Student: The target is a LytTr DNA-binding domain-containing protein from Bacteroidota: MTHIRLPGYESPVLINSILWMEGEANYTRIHHVDGCVSLVTKPLNYFTSFAGLVRVHRSAIVNSVYVHRLAYTKGRWGWVYLVNGKVVAVSRTYLPLLISLFPHGPIEEAM

The starting binder is a nanobody, numbered sequentially along its chain: DVQLQASGGGSVQAGGSLRLSCVASQNVYDMLMMGWYRQVPGSQRERVALITKVVAVYAGSVEGRFTISRDNAKNSIYLQMNNLKPEDSAVYYCRAVKDNVYWGQGTQVTVSS

Here is the predicted structure of the unmutated complex.
Amino acid sequence: MTHIRLPGYESPVLINSILWMEGEANYTRIHHVDGCVSLVTKPLNYFTSFAGLVRVHRSAIVNSVYVHRLAYTKGRWGWVYLVNGKVVAVSRTYLPLLISLFPHGPIEEAM
Amino acid sequence: DVQLQASGGGSVQAGGSLRLSCVASQNVYDMLMMGWYRQVPGSQRERVALITKVVAVYAGSVEGRFTISRDNAKNSIYLQMNNLKPEDSAVYYCRAVKDNVYWGQGTQVTVSS
């Protein structure tokens, strides 16, 4: 499945046009690869059934094709680094799954 | 279905330059994203550079030295690699994202000190 039907759209949307999404109560804010932002009347949980869209936080889903790495500290804090430079926090609940899905390494010591 | 053909690898001394090319079987303008990845044996494949309709983004280790570009008329993307270092030695792969993710075959870059 490469397309998804969304409220307010005349034709199906390519799943891979979605970079990442954030939940806002009963709405989802969709951040597109081309920089556009859309607000749709579906809760974030609606999108967890689509292949390639991966829940990383109670309020965030990322498209796995745009993840370039996962970083974490001793099993507690994690971050997904998207190809455009966006960093999305990973909650403890989702971190074990993400480690199984993505290339990962320890967080780099930064100044 | 998108086929990608990468070329332009080779051997060069440190400080030298190479230009990689990736020709796509479909219009590169229709791709949501294209880019270059590299892999050293025993390591995971790492992002080097990517390009979309609005932005080009680079790994920190290559920023200022490498330039990704797109030529829609030739259905190609390029990676201009300047001031090459031995740590840039790797197999370089072209990647495209559309309905699915597509990979080209690798091209070897070897930088000797």

Where do they meet?

Tutor: At a patch including the target's helical Asn16, Ser17, Val65 and Tyr66, strand residue His68, and loop residues Thr2, Val33, Asp34 and Val83. All structures and binding effects here come from computation, not measurement.

Student: Take the binder's Leu32→Asp with Lys98→Asn. Leu32, in CDR1, rests against target Asn16 and Ser17, while Lys98, in CDR3, makes a backbone hydrogen bond to Asn16. Harmful or helpful?

Tutor: Very harmful, the prediction says. No reliable pose emerges. Burying a charge where leucine sat could be costly, but either replacement might be responsible.

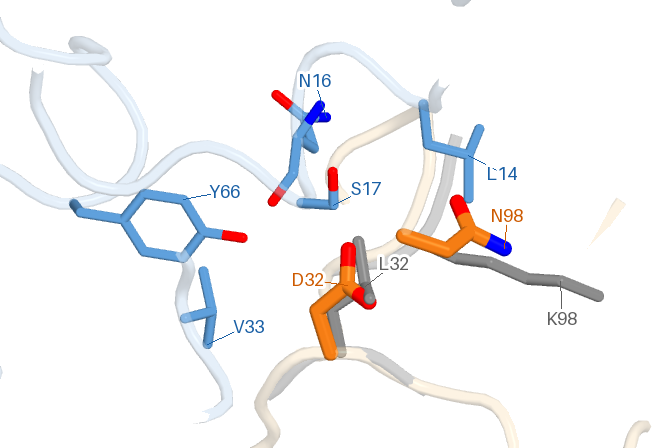
Leu32→Asp and Lys98→Asn overlaid on the starting pose near target Asn16 and Ser17, with old side chains gray, new ones orange and target residues blue. Only one of the repeated predictions is pictured each time, with dashes for its possible hydrogen bonds; the text goes by what most predictions agree on, which may be fewer bonds.

Student: CDR3's Asp99 lies against target Thr2. Would an Asp99→Thr variant beat the starting design?

Tutor: Probably not; it is predicted to fall short, and its placement is uncertain. Threonine branches near the backbone and has no charge, and either difference might matter.

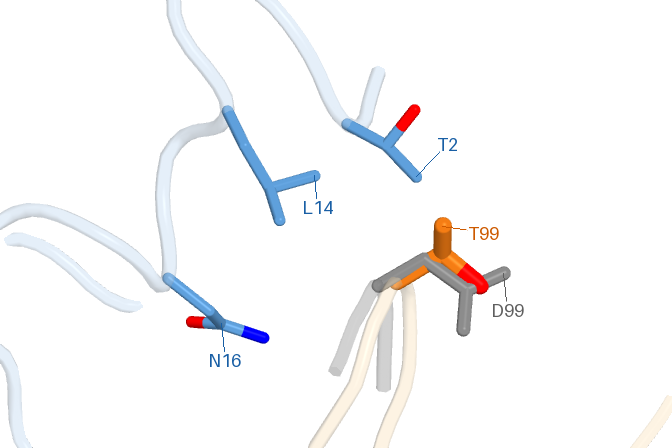
Asp99→Thr beside target Thr2, Leu14 and Asn16.

Student: Val101, in CDR3, only grazes target Val65. Can I order Val101→Ile without worrying about losing binding?

Tutor: No, predicted binding drops. With no dependable pose, I can't say why one extra carbon hurts.

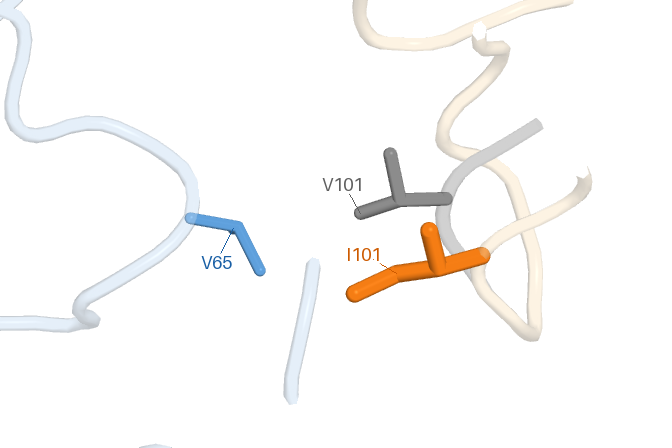
Val101→Ile beside target Val65.

Student: And Val101→Ile together with Leu50→Ile, where CDR2's leucine brushes target Val83? Good idea or bad?

Tutor: Bad; modelled binding falls below the start, and the docking is unresolved. Val101→Ile already loses alone, so this says little about position 50.

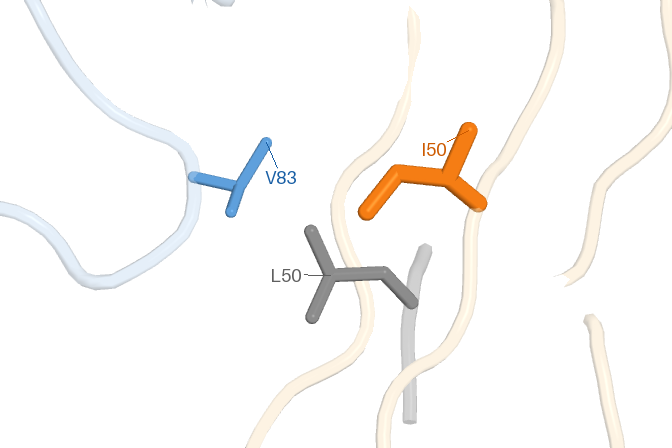
Leu50→Ile beside target Val83.

Student: In what direction, if any, would Asp99→Glu with Val101→Asp move binding? Those are the residues by target Thr2 and Val65.

Tutor: Upward, in the model, making this the current lead. Glu99 keeps the Thr2 contact and adds a backbone hydrogen bond to target Asn16, while Asp101 has no consistent partner. The longer glutamate may let the loop settle better, though neither replacement can take sole credit.

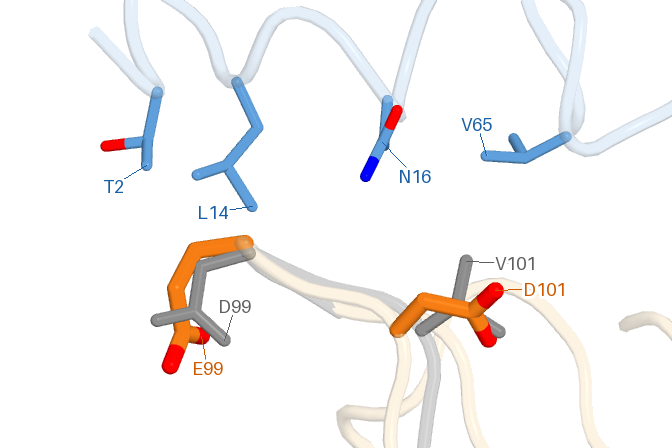
Asp99→Glu and Val101→Asp near target Thr2, Asn16 and Val65.

Student: CDR1's Tyr29 and Asp30 make no lasting contact with the target. Is Tyr29→Ser with Asp30→Ser harmful or helpful?

Tutor: Helpful, by prediction, so both serines join the current lead. Neither engages the target, and a hydrogen bond from binder Arg47 to target His68 disappears. The contacts don't explain the gain.

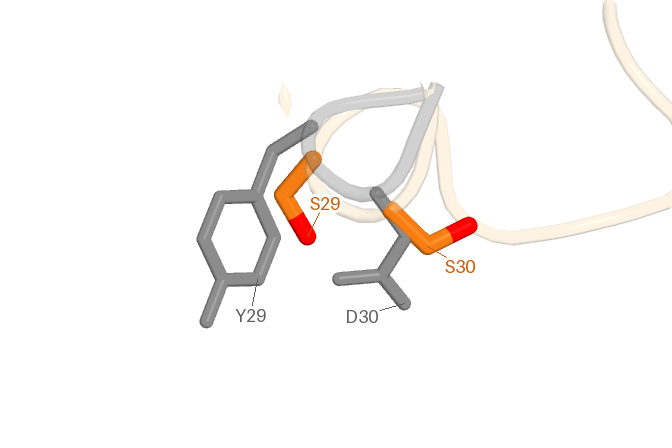
Tyr29→Ser and Asp30→Ser, with no target residue close enough to draw.

Student: Assuming Leu32→Gly were built, removing the side chain against target Asn16 and Ser17, would it beat the current lead?

Tutor: It is expected to fall far short, with no trustworthy pose. Glycine offers nothing to pack with and loosens the backbone, which suggests that leucine's bulk helps seat CDR1.

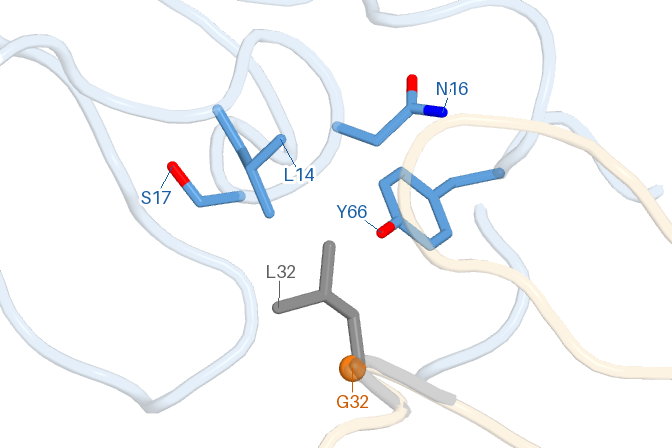
Leu32→Gly overlaid on the lead's pose near target Asn16 and Ser17.

Student: Can I safely order Lys98→Asn alone? Lysine has that backbone hydrogen bond to target Asn16.

Tutor: No, computed binding drops sharply. Yet the bond survives. Binder Leu32 and Glu99 pick up target Leu14, and Leu32 loses Ser17. Lysine's length or charge may matter indirectly, though these small shifts hardly explain so large a loss.

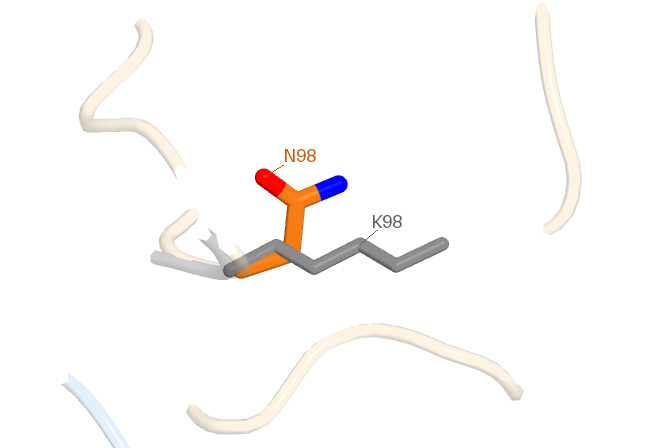
Lys98→Asn, with no target residue close enough to draw.

Student: CDR1's Met33 now sits against target Tyr66 and Val83, and CDR2's Val54 against Asp34. Met33→Leu with Val54→His: good idea or bad?

Tutor: Bad; predicted affinity falls. Leu33 keeps only Tyr66, His54 has no stable partner, and the pose moves. Binder Val57 gains target His68 and Val97 gains Val65, but Leu32 loses Ser17, Leu50 loses Val83, and Arg95 loses its hydrogen bond to Val65's backbone. Perhaps methionine's flexible reach spans the patch better, but histidine could equally be the cause.

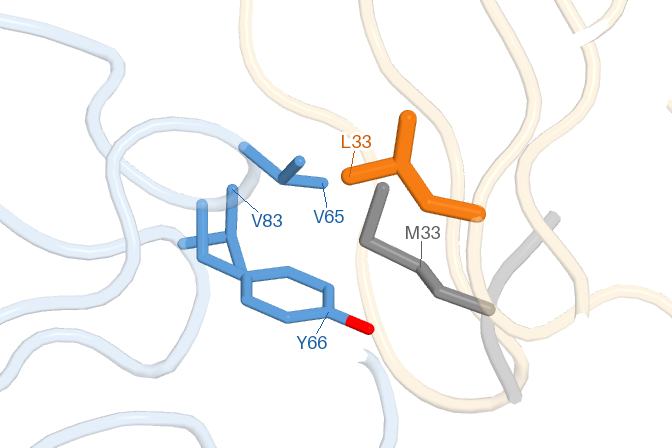
Met33→Leu near target Val65, Tyr66 and Val83.

Student: Which way would Glu99→Phe move binding, given that the binder's glutamate touches Thr2 and has a backbone bond to Asn16?

Tutor: Steeply downward in the prediction, with no convincing pose. Since threonine also lost ground here, I infer that the position prefers an acidic, unbranched side chain.

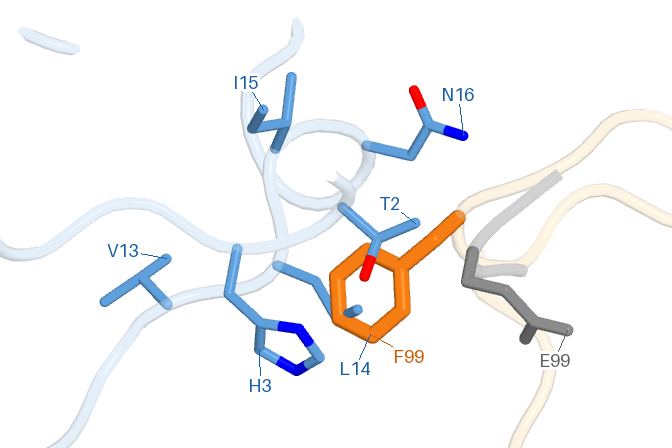
Glu99→Phe overlaid on the lead's pose near target Thr2, Leu14 and Asn16.

Student: CDR3's Asn100 just skims target Asn16. Is Asn100→Asp harmful or helpful?

Tutor: Harmful, according to the model. The faint contact persists, so it offers no explanation. A third consecutive acid, between the binder's Glu99 and Asp101, might strain the loop through repulsion.

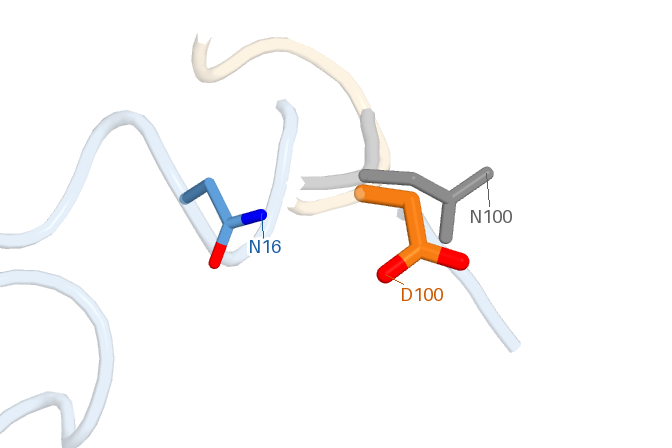
Asn100→Asp beside target Asn16.

Student: Would Leu32→Arg with Thr52→Leu outperform the current lead? Leu32 meets target Asn16 and Ser17, and CDR2's Thr52 meets Val33.

Tutor: Probably not; it is predicted to bind far worse and finds no settled orientation. Arginine may be too long and charged for leucine's place, but the effect of Thr52→Leu can't be separated out.

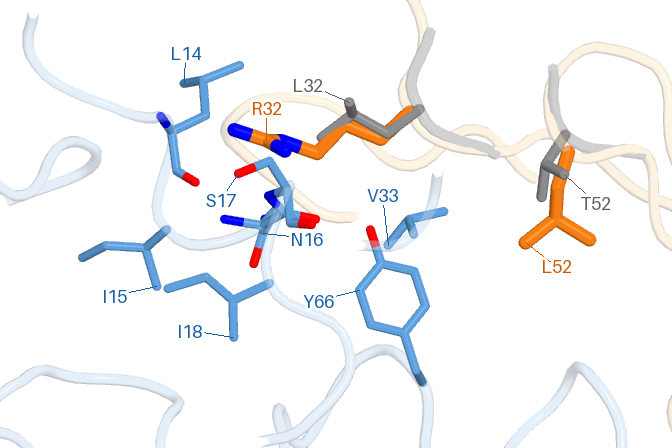
Leu32→Arg and Thr52→Leu overlaid on the lead's pose near target Asn16, Ser17 and Val33.

Student: Can I order Leu32→Asp with Val97→Ile without losing binding? Leu32 covers target Asn16 and Ser17, and CDR3's Val97 touches Asn16 and Tyr66.

Tutor: No, expect a large drop, with no credible pose. That fits a need for a nonpolar side chain at 32, although the larger isoleucine could contribute.

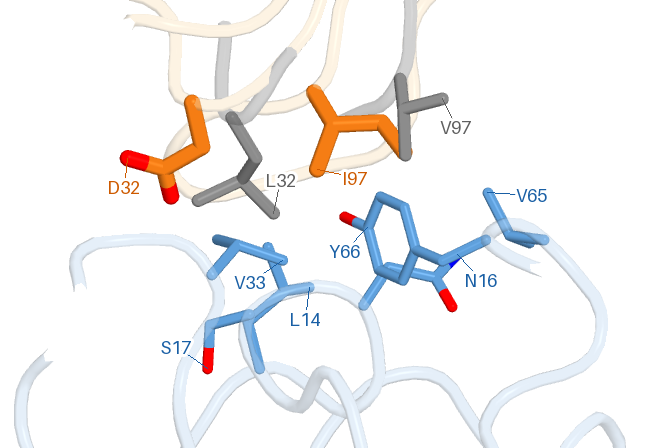
Leu32→Asp and Val97→Ile near target Asn16, Ser17 and Tyr66.

Student: How about Leu32→Ser, at that same Asn16 and Ser17 contact, with Arg95→Met, where CDR3's arginine hydrogen-bonds to target Val65's backbone? Good idea or bad?

Tutor: Bad; computed affinity falls heavily, and the binder can't be placed reliably. Serine gives up nonpolar bulk, and methionine's side chain can't donate arginine's hydrogen bond. Either loss could be enough.

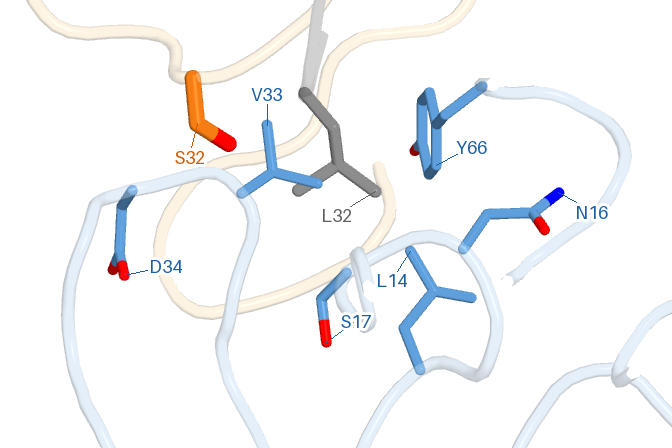
Leu32→Ser near target Asn16, Ser17 and Val33.

Student: Where would Arg95→Lys with Asp101→Ile take binding? Arg95 bonds to target Val65's backbone, and Asp101 now lightly touches that valine.

Tutor: Far downward, as modelled. The pose shifts, and Ile101 nestles against Val65, but Lys95 hardly reaches it and the hydrogen bond is gone. Positive charge alone may not replace arginine's reach and geometry. Still, isoleucine at 101 hurt earlier, so it may share the blame.

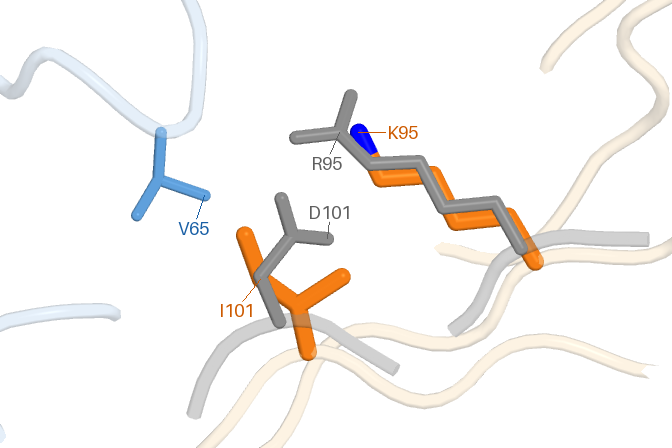
Arg95→Lys and Asp101→Ile beside target Val65.

Student: Is Val97→Leu alone harmful or helpful? The binder's valine lies against target Asn16 and Tyr66.

Tutor: Harmful, the computation suggests. Leu97 keeps both contacts and adds target Val65, so touching more doesn't guarantee a better design. Compact valine may fit the space or support the loop better.

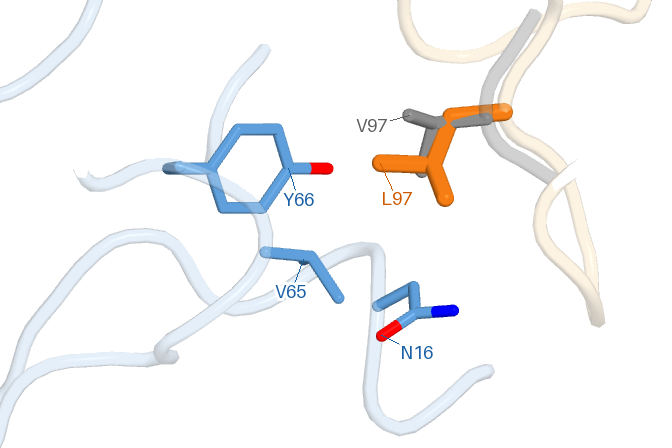
Val97→Leu among target Asn16, Val65 and Tyr66.

Student: CDR2's Ala56 has no regular contact with the target. Would Ala56→Ile beat the current lead?

Tutor: Most likely, yes; predicted binding improves, and this becomes the current lead. Ile56 doesn't engage the target either, so the contacts give no reason. Its branched side chain might steady the nearby backbone.

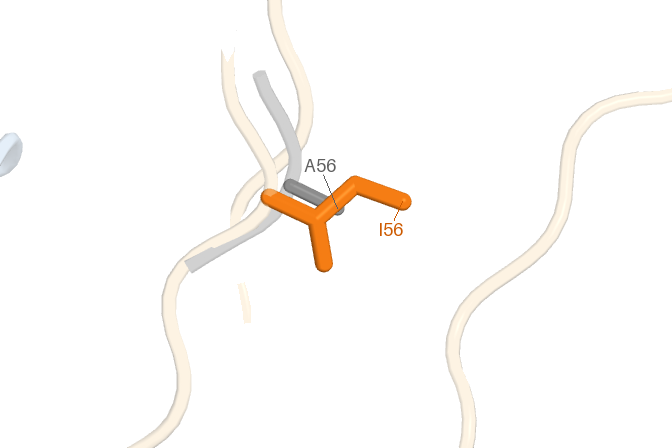
Ala56→Ile, with no target residue close enough to draw.

Student: Binder Leu32 now touches target Val33 as well as Asn16 and Ser17. Can I order Leu32→Thr without worry?

Tutor: No, predicted binding plunges, leaving no dependable pose. Threonine is shorter and more polar, and presumably can't fill the same space. Like glycine, it shows that changing this position alone is costly.

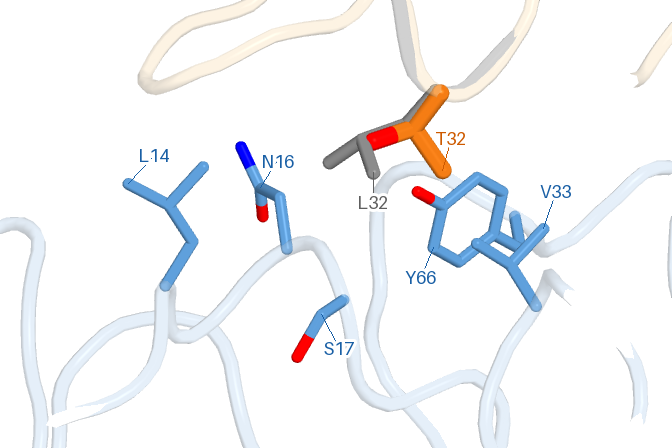
Leu32→Thr overlaid on the lead's pose near target Asn16, Ser17 and Val33.

Student: Which design comes out best overall?

Tutor: The one carrying Tyr29→Ser, Asp30→Ser, Ala56→Ile, Asp99→Glu and Val101→Asp. It is predicted to bind far better than the start, with a confidently modelled interface: DVQLQASGGGSVQAGGSLRLSCVASQNVSSMLMMGWYRQVPGSQRERVALITKVVIVYAGSVEGRFTISRDNAKNSIYLQMNNLKPEDSAVYYCRAVKENDYWGQGTQVTVSS

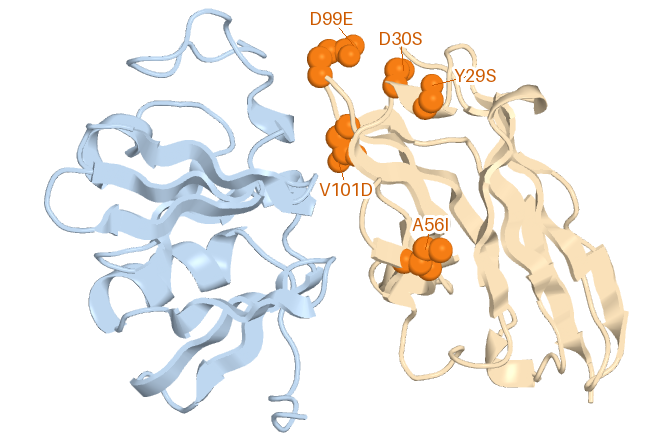
The final complex, with the target pale blue, the binder pale orange and side chains that differ from the start as orange spheres.

Student: So what does this target want from a binder?

Tutor: The predictions favor surrounding target Asn16. Binder Leu32 covers it along with Ser17 and Val33, a compact Val97 lies against it and Tyr66, and Lys98 and Glu99 make backbone hydrogen bonds to it. Lysine seems to matter beyond that bond, and position 99, beside target Thr2, does best with an acid.

They also favor keeping Arg95 bonded to target Val65's backbone, Asp101 against that valine, Met33 across Tyr66 and Val83, and Val54 on Asp34, though these were changed only in pairs. Binder Leu50 touches target Val83 too. In the framework, Arg47 meets target His68 and bonds to Val83's backbone, while Gln44 meets Pro103. Away from direct contact, the serine pair at 29 and 30 and isoleucine at 56 are favored for unclear reasons.

The predictions argue against small, polar or charged residues at 32, leucine at 97, asparagine at 98, threonine or phenylalanine at 99, aspartate at 100 and isoleucine at 101. Extra nonpolar contact with target Val65 is not, by itself, a sign of better predicted binding.